A phenylalanine, the only aromatic residue in a largely helical site, lay among leucines, isoleucines and scattered charges on the target, a SpoOB alpha-helical domain-containing protein from Sporosarcina. All structures and effects on binding described here came from prediction, and none was measured in a laboratory.

Target sequence: MGMGNNKITTAQALKFARHDFLNELQLVLLYIDLDKLPEAKQKILETTDRMREVALLERLGLPAVEIWLTTFDWLYGAFSKTMTCTIASGIREADDTEVAKYLERLFSEMEKTLDPTSEYETQIDVQASVAGWSITIVVLAPLKKVFPEPIEFENFTVKETISQNQWTFTISGQ

The starting design was a 63-residue minibinder: MKISVRFIRKFRRRFQILFDQLLKFVKDNGSGSSSDVNKFRKLVKKYMILPKELEEEFSKELR

Backbone model:
């Protein structure tokens, strides 16, 4: 069975990360070779900013969720992620593993209902402060509501809003 | 061989340093002269070797 668990080993993650970074460098070199120096510079700036944004996840205090967010692009090929983070370091009162398992279930179900040859923009905003934490996910896709009924979770809540071509979903807790 | 957040963070931090160095180089030497462009190209090519070497180094530690 696929085992409803972590789908990627650390060794596999290292190979994916290596390929991603090599691809970024290859694109920079291509721009240099095409005499497109502004584009090469912009690519470095964008890549650096994205890496700094991902690094902020270390402050979240939810390591299983951090792994899910970091490996998202390697697990869910139909979804193209952009992410923003506003995170104060802290300890969160949440069942980290249960949050990650819910996110895995959610996106696995979405993949089953969407066209695998398409690409769907996915915007993720992660916020955490003394008041609490939240992860807001916006998927631009023609989704019908196919997810199971809201499950009451002791340490986090889930809210969703569905429109014709946009699905917004927020997980939050203390 | 479950994913280790500590190990992935270490790998990510190593690549972040490489890109920070590229960004500093571009800010310091972004004149567009052929000498600066050649230096930039050489630096990028040097860094293209490192992702494979780092992945191999960390993979041996997972054994």
């Amino acid at each position: 069975m696929g085992m409803g668990n972590n789908k990627i080993t650390t060794a596999q993650a290292l190979k994916f990360a290596r390929h991603d970074f090599l691809n970024e460098l290859q694109l920079v070199l291509l721009y240099i070779d095409l005499d497109k120096l502004p584009e090469a510079k912009q690519k470095i700036l964008e890549t650096t900013d994205r890496m700094r944004e991902v690094a902020l996840l270390e402050r979240l205090g939810l390591p299983a969720v951090e792994i899910w967010l970091t490996t998202f692009d390697w697990l869910y090929g139909a979804f193209s992620k952009t992410m923003t983070c506003t995170i104060a370091s802290g300890i969160r009162e949440a069942d980290d593993t249960e949050v990650a398992k819910y996110l895995e279930r959610l996106f696995s179900e979405m993949e089953k209902t969407l066209d695998p040859t398409s690409e769907y923009e996915t915007q993720i905003d992660v916020q955490a402060s003394v008041a609490g934490w939240s992860i807001t996910i916006v998927v631009l896709a023609p989704l019908k509501k196919v997810f199971p009924e809201p499950i009451e979770f002791e340490n986090f809540t889930v809210k969703e809003t569905i429109s014709q071509n946009q699905w917004t979903f927020t997980i939050s807790g203390q | 061989m479950k994913i280790s957040v500590r190990f992935i963070r270490k790998f990510r931090r190593r690549f972040q340093i490489l890109f920070d160095q590229l960004l500093k180089f571009v800010k310091d030497n972004g004149s567009g002269s052929s000498s600066d462009v050649n230096k930039f190209r050489k630096l990028v090519k040097k860094y293209m070797i490192l992702p494979k070497e780092l992945e191999e180094e960390f993979s041996k530690e997972l054994r």

That phenylalanine was the target's Phe21. The binder laid a short leading loop and two helices across the site, its first helix touching Phe21 and pairing arginines with target glutamates. Each trial made one or more swaps in the binder and was compared with the reference, the best design up to that point.

Note on trial 1, serine in place of Ile3: predicted binding stayed put. In the leading loop, isoleucine had rested against the target's Ile8, Thr9 and Ile67, whereas serine found no lasting partner. The binder's Met1 picked up target Ala64, so the loop may have rearranged enough to absorb the loss. The starting design remained the reference.

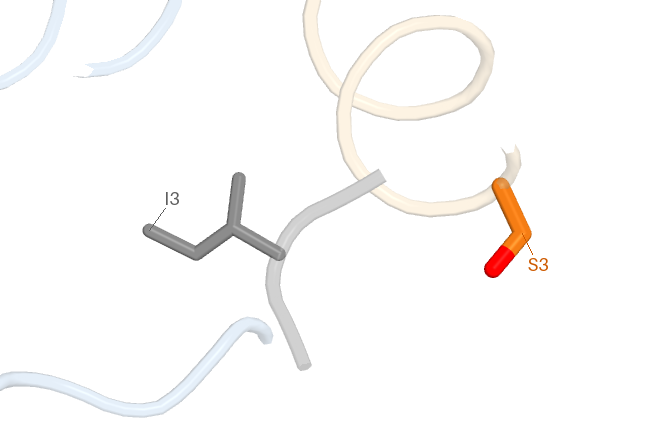
Serine in place of Ile3, with the old side chain gray and the new one orange; target residues are blue in close-ups, but none was near enough to draw here. The close-ups each come from a single predicted structure, whose polar contacts are dashed; the discussion ignores those that don't recur across predictions.

With isoleucine in place of Leu62 in trial 2, modelled binding stayed level. At the end of the second helix, leucine had touched the target's Thr10 and Ala11, and its branched isomer kept only Thr10. The exact shape seemed to matter little at this edge, and the swap was not kept.

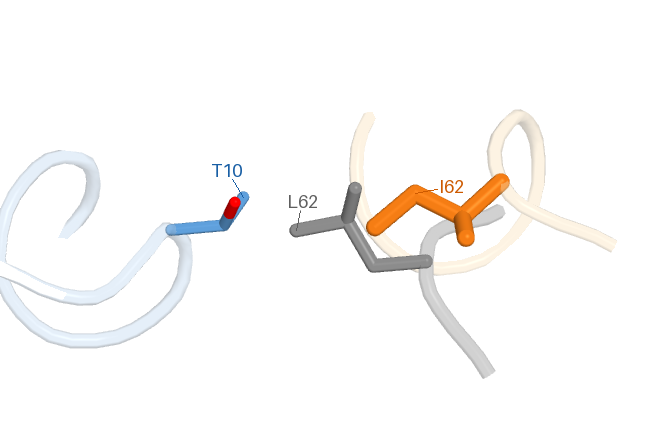
Isoleucine in place of Leu62, beside target Thr10.

According to the prediction, the trial 3 variant, with isoleucine in place of Phe40, bound the target better than the reference. The ring, on the second helix, had met the target's Ile32, Ala40 and Ile44, while isoleucine held only Ile32. Nearby, the binder's Val44 gained target Leu25. The smaller side chain may have let the helix settle more comfortably, though the contacts alone did not explain the gain. This design became the reference.

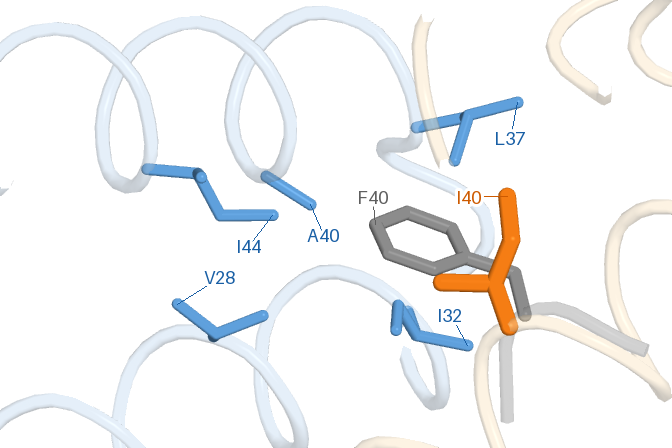
Isoleucine in place of Phe40, among target Val28, Ile32, Leu37, Ala40 and Ile44.

Trial 4 put glutamate in place of both Lys2 and Gln16, methionine in place of Phe19 and isoleucine in place of Asp20. The model suggested that these swaps left affinity where it was. Glu2 kept the backbone hydrogen bond to target Thr10, and Glu16 still lay against target Met51. Met19 traded target Leu25 for Phe21 and Ile44, while Ile20 gave up a salt bridge to target Arg52 and only grazed Thr48. Gains and losses may have cancelled, and the set was dropped.

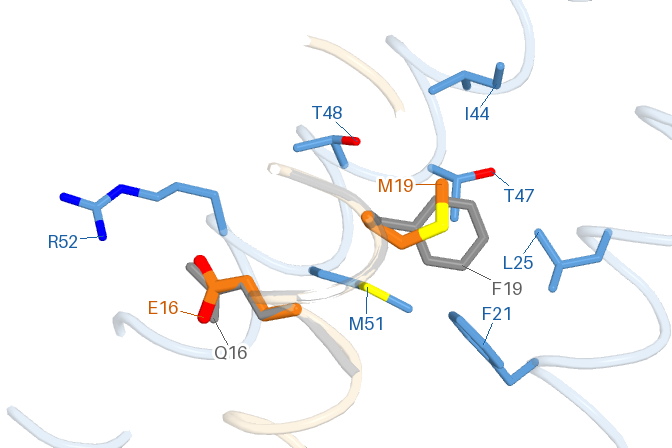
Methionine in place of Phe19 and glutamate in place of Gln16, near target Phe21, Ile44, Thr47, Met51 and Arg52.

Note on trial 5, isoleucine in place of Phe7: computed binding held steady. Early in the first helix, isoleucine kept the ring's contact with target Thr10 and added Leu14. An aromatic group appeared unnecessary there, but the reference stood.

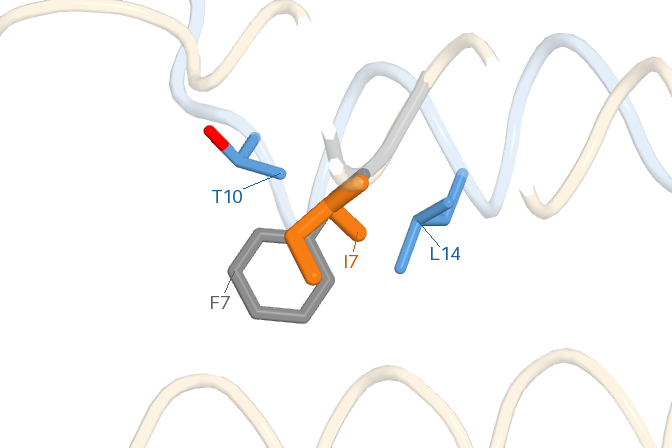
Isoleucine in place of Phe7, beside target Thr10 and Leu14.

With tyrosine in place of Leu18 in trial 6, predicted binding stayed level. This first-helix leucine had lacked a stable partner, and tyrosine reached the target's Phe21. Two rings can pack well together, but this added contact brought no evident benefit, and the swap was set aside.

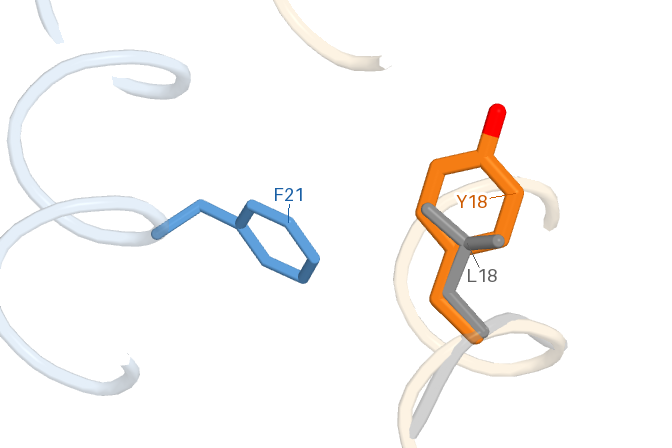
Tyrosine in place of Leu18, beside target Phe21.

According to the prediction, leucine in place of Arg41, in trial 7, made the design bind far worse than the reference. From the second helix, arginine had both leaned on target Ile32 and formed a salt bridge with Asp33. Leucine preserved the nonpolar contact but could not pair with the carboxylate, and the binder's Val44 also lost target Leu25. The missing charge pair was the likeliest cause, and Arg41 stayed.

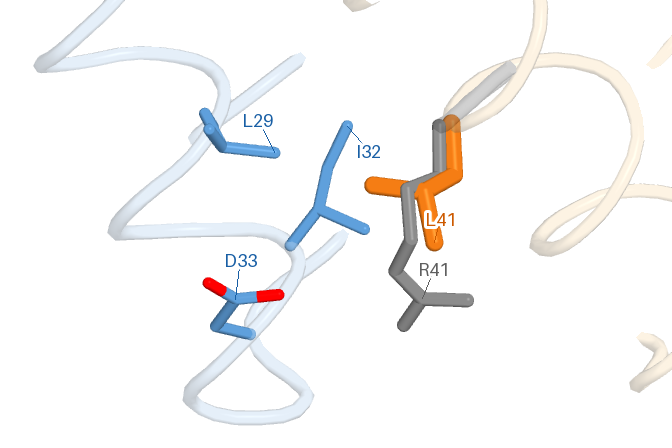
Leucine in place of Arg41, near target Leu29, Ile32 and Asp33.

In trial 8, the model suggested that leucine in place of Val5 left affinity unchanged. At the start of the first helix, both side chains sat against the target's Pro63, Glu66 and Ile67. The spot evidently had room for an extra carbon without rewarding it, and the reference stood.

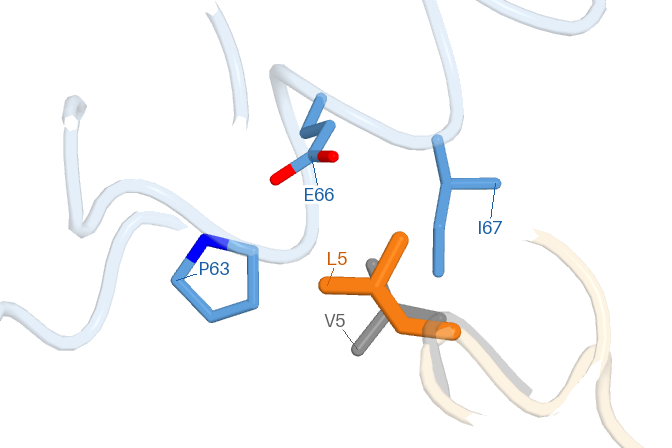
Leucine in place of Val5, against target Pro63, Glu66 and Ile67.

Note on trial 9, leucine in place of both Val5 and Phe15, isoleucine in place of Phe7 and glutamate in place of Lys27: predicted binding went up. All lay in the first helix. Leu5 kept valine's partners, Ile7 again added target Leu14, and Leu15 held target Phe21 while releasing Arg18. Glu27 just reached target Lys41, an opposite charge, where lysine had made no lasting contact. The swaps at positions 5 and 7 had each been neutral alone, so the gain may have come from the other two or from the combination. All four entered the new reference.

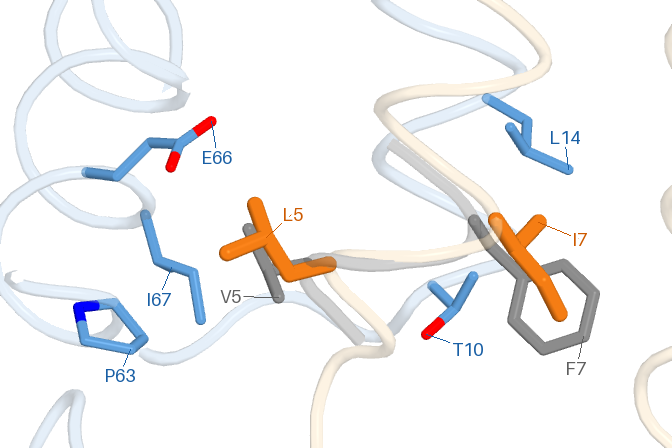
Leucine in place of Val5 and isoleucine in place of Phe7, with target Thr10, Leu14, Pro63, Glu66 and Ile67.

With leucine in place of the binder's Ile8 in trial 10, modelled binding did not move. The first-helix side chain shifted from target Ala13 to Thr70, apparently exchanging one modest contact for another. Ile8 was retained.

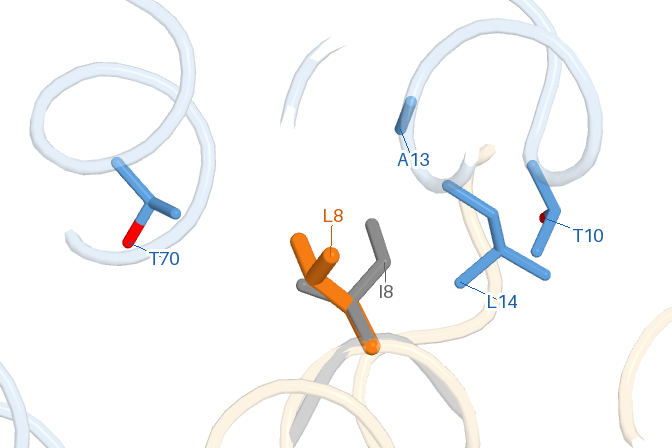
Leucine in place of Ile8, near target Thr10, Ala13, Leu14 and Thr70.

Trial 11 placed leucine in place of both Ile3 and Ile8, isoleucine in place of Leu18 and methionine in place of Arg41. According to the prediction, this variant bound far worse than the reference. Leu3 added target Ala13, Leu8 made only glancing contacts, and Ile18 stayed on target Phe21. Met41 lost target Ile32 and the Asp33 salt bridge, while the binder's Val44 and Lys45 came off target Leu29. Blame could not be assigned firmly, but the echo of trial 7 pointed to the missing arginine. None of the swaps was kept.

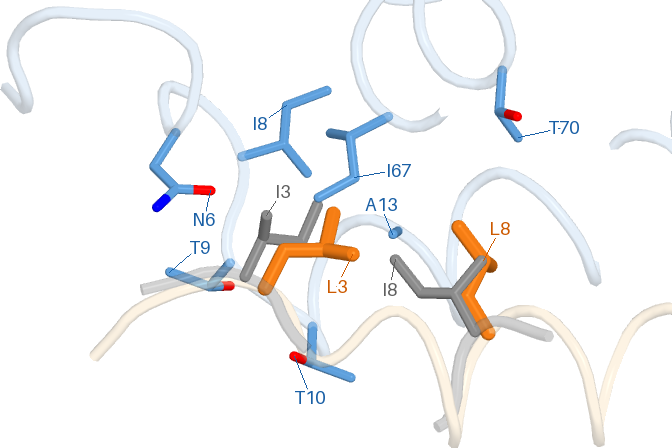
Leucine in place of both Ile3 and Ile8, near target Ile8, Thr9, Thr10, Ala13, Ile67 and Thr70.

Trial 12 combined serine in place of Leu23, leucine in place of Gly32, phenylalanine in place of Tyr47 and tyrosine in place of Phe58. The model suggested that they left affinity lower than before. Leu23, in the first helix, had covered the target's Ile44 and Leu45, whereas serine touched Thr48 instead. Leu32, in the loop between the helices, made firmer contact with target Leu37, and both aromatic positions remained marginal. Uncovering a nonpolar patch was a plausible cost, although no swap was isolated. The reference stood.

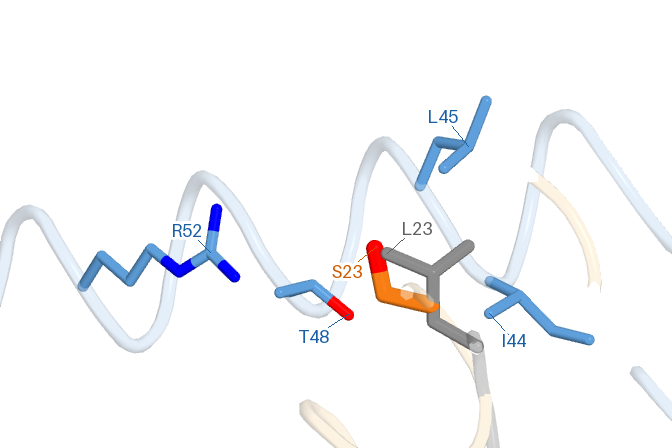
Serine in place of Leu23, near target Ile44, Leu45, Thr48 and Arg52.

Note on trial 13, glutamine in place of Arg12: predicted binding stayed put. Arginine had lain on target Val54 and formed salt bridges with Glu58 and Glu66, while glutamine merely brushed Met51 and Thr70. The binder's Arg9 and Arg13, on the same helix, still served those glutamates, which may explain the tolerance. The swap was not adopted.

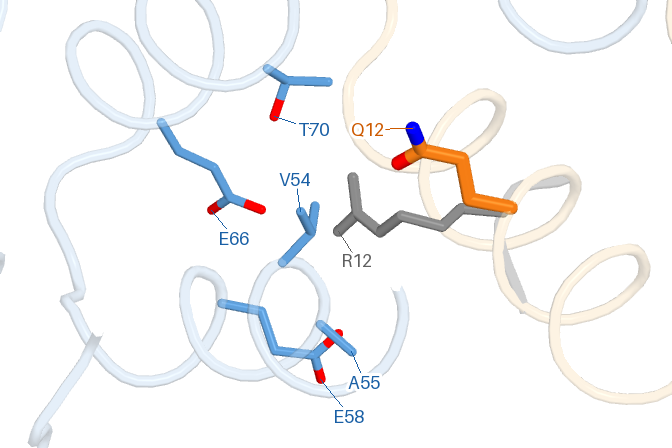
Glutamine in place of Arg12, near target Val54, Glu58, Glu66 and Thr70.

With glutamine in place of Lys52 in trial 14, computed binding stayed level. Both side chains only skimmed target Arg18 from the second helix, so any repulsion between lysine and arginine was probably weak. Lys52 stayed.

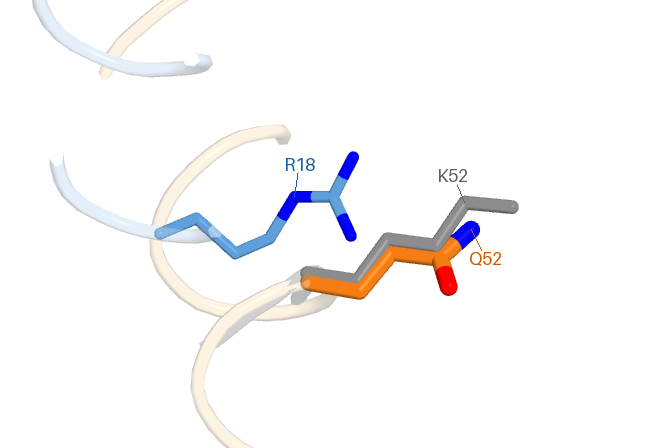
Glutamine in place of Lys52, beside target Arg18.

According to the prediction, the trial 15 variant, with leucine in place of Ile7, bound about as well as the reference. Leucine kept target Thr10 and let go of Leu14, much like the original phenylalanine. The position seemed to accept varied nonpolar shapes, and Ile7 remained.

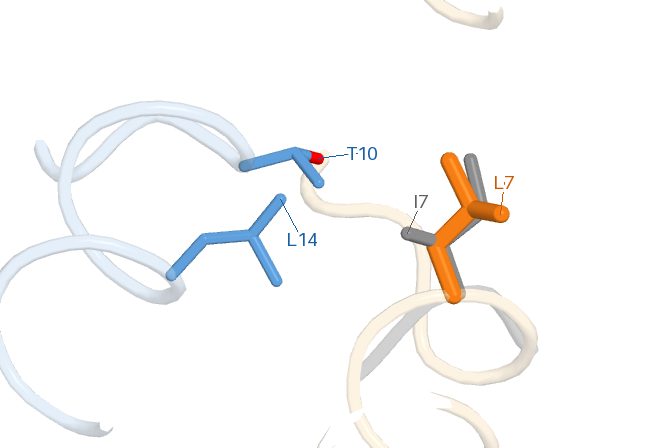
Leucine in place of Ile7, near target Thr10 and Leu14.

In trial 16, the model suggested that serine in place of the binder's Val44 left affinity far lower than before. Valine had sat against the target's Leu25 and Leu29. Serine kept only Leu29, and the binder's Ile40 slipped off target Leu37. A small hydroxyl side chain facing leucines would give up water without finding a hydrogen-bond partner, which could account for the drop. Val44 was retained.

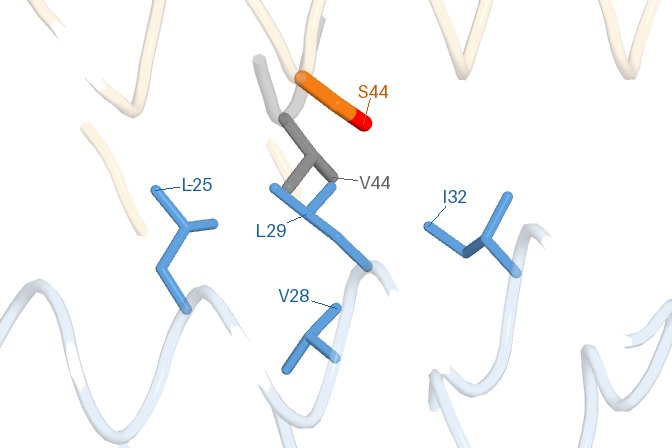
Serine in place of Val44, facing target Leu25, Val28, Leu29 and Ile32.

Note on trial 17, asparagine in place of Arg12: modelled binding held steady. The shorter amide lost the salt bridges to target Glu58 and Glu66 and only grazed Ala17, Met51 and Thr70. As with glutamine, neighbouring binder arginines may have sufficed. The reference was unchanged.

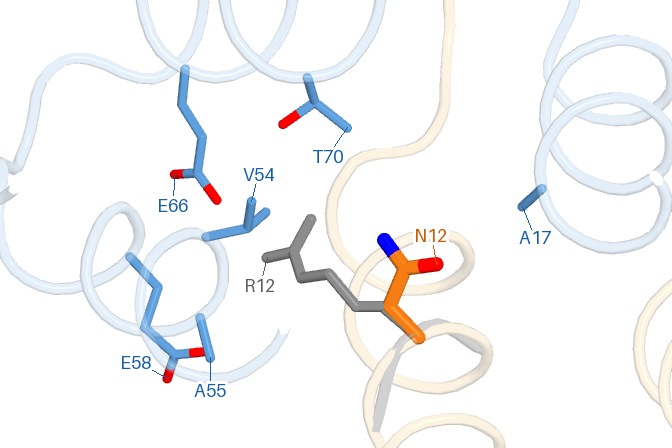
Asparagine in place of Arg12, near target Ala17, Val54, Glu58, Glu66 and Thr70.

With methionine in place of Phe19 in trial 18, predicted binding rose. From the middle of the first helix, methionine kept the target's Phe21, Leu25, Ile44, Thr47 and Met51 and shed Glu24, while the binder's Leu23 gained target Thr48. A flexible chain may have fitted this mostly nonpolar hollow better than a rigid ring. The same swap had shown no net gain in trial 4, but with three companions and on an earlier reference. This design became the reference.

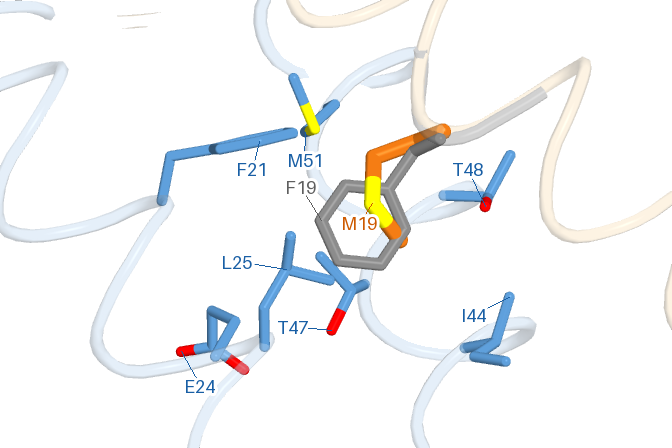
Methionine in place of Phe19, among target Phe21, Glu24, Leu25, Ile44, Thr47 and Met51.

According to the prediction, leucine in place of the binder's Ile8, in trial 19, bound no differently from the reference. It exchanged steady contact with target Ala13 for light touches on Ala13, Leu14 and Thr70. As in trial 10, the two isomers seemed interchangeable, and Ile8 stayed.

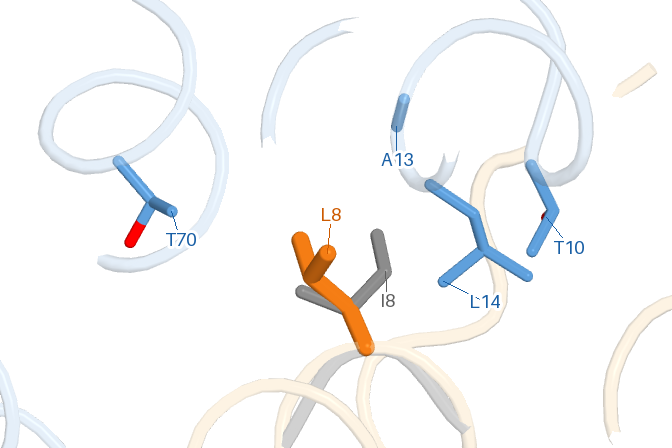
Leucine in place of Ile8, near target Thr10, Ala13, Leu14 and Thr70.

The best design overall was that of trial 18, carrying Leu5, Ile7, Leu15, Met19, Glu27 and Ile40. It was predicted to bind far better than the start, with a confidently modelled interface.

Final sequence: MKISLRIIRKFRRRLQILMDQLLKFVEDNGSGSSSDVNKIRKLVKKYMILPKELEEEFSKELR

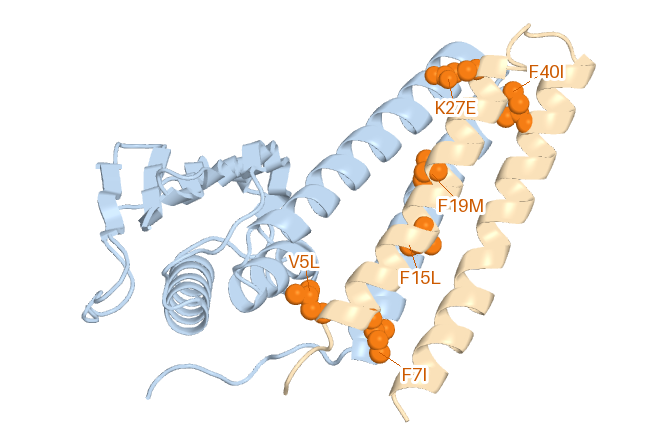
The final complex, with the target pale blue, the binder pale orange and side chains that differ from the start as orange spheres.

The predictions favored a nonpolar centre with a well-placed charge beside it. On the first helix, binder positions 15, 18, 19, 22 and 23 covered the target surface running from Phe21 to Ile44 and Leu45, with methionine preferred to phenylalanine at 19 and leucines at the rest. On the second helix, they favored isoleucine over phenylalanine at 40, arginine at 41 to pair with target Asp33, and valine over serine at 44, although Ile40 and Val44 showed no steady target contact in the final model. Binder Arg9 and Arg13 met target Glu58 and Glu66, and binder Asp20 and Glu55 paired with target Arg52 and Arg18, but none of these was tested alone.

Binder positions 3, 5, 7, 8, 12, 18, 52 and 62 tolerated the single swaps tried, and an added contact did not by itself mean stronger predicted binding. The changes to avoid, by these predictions, were an uncharged nonpolar side chain at 41, a small polar one at 44 and, less certainly, a small polar one at 23.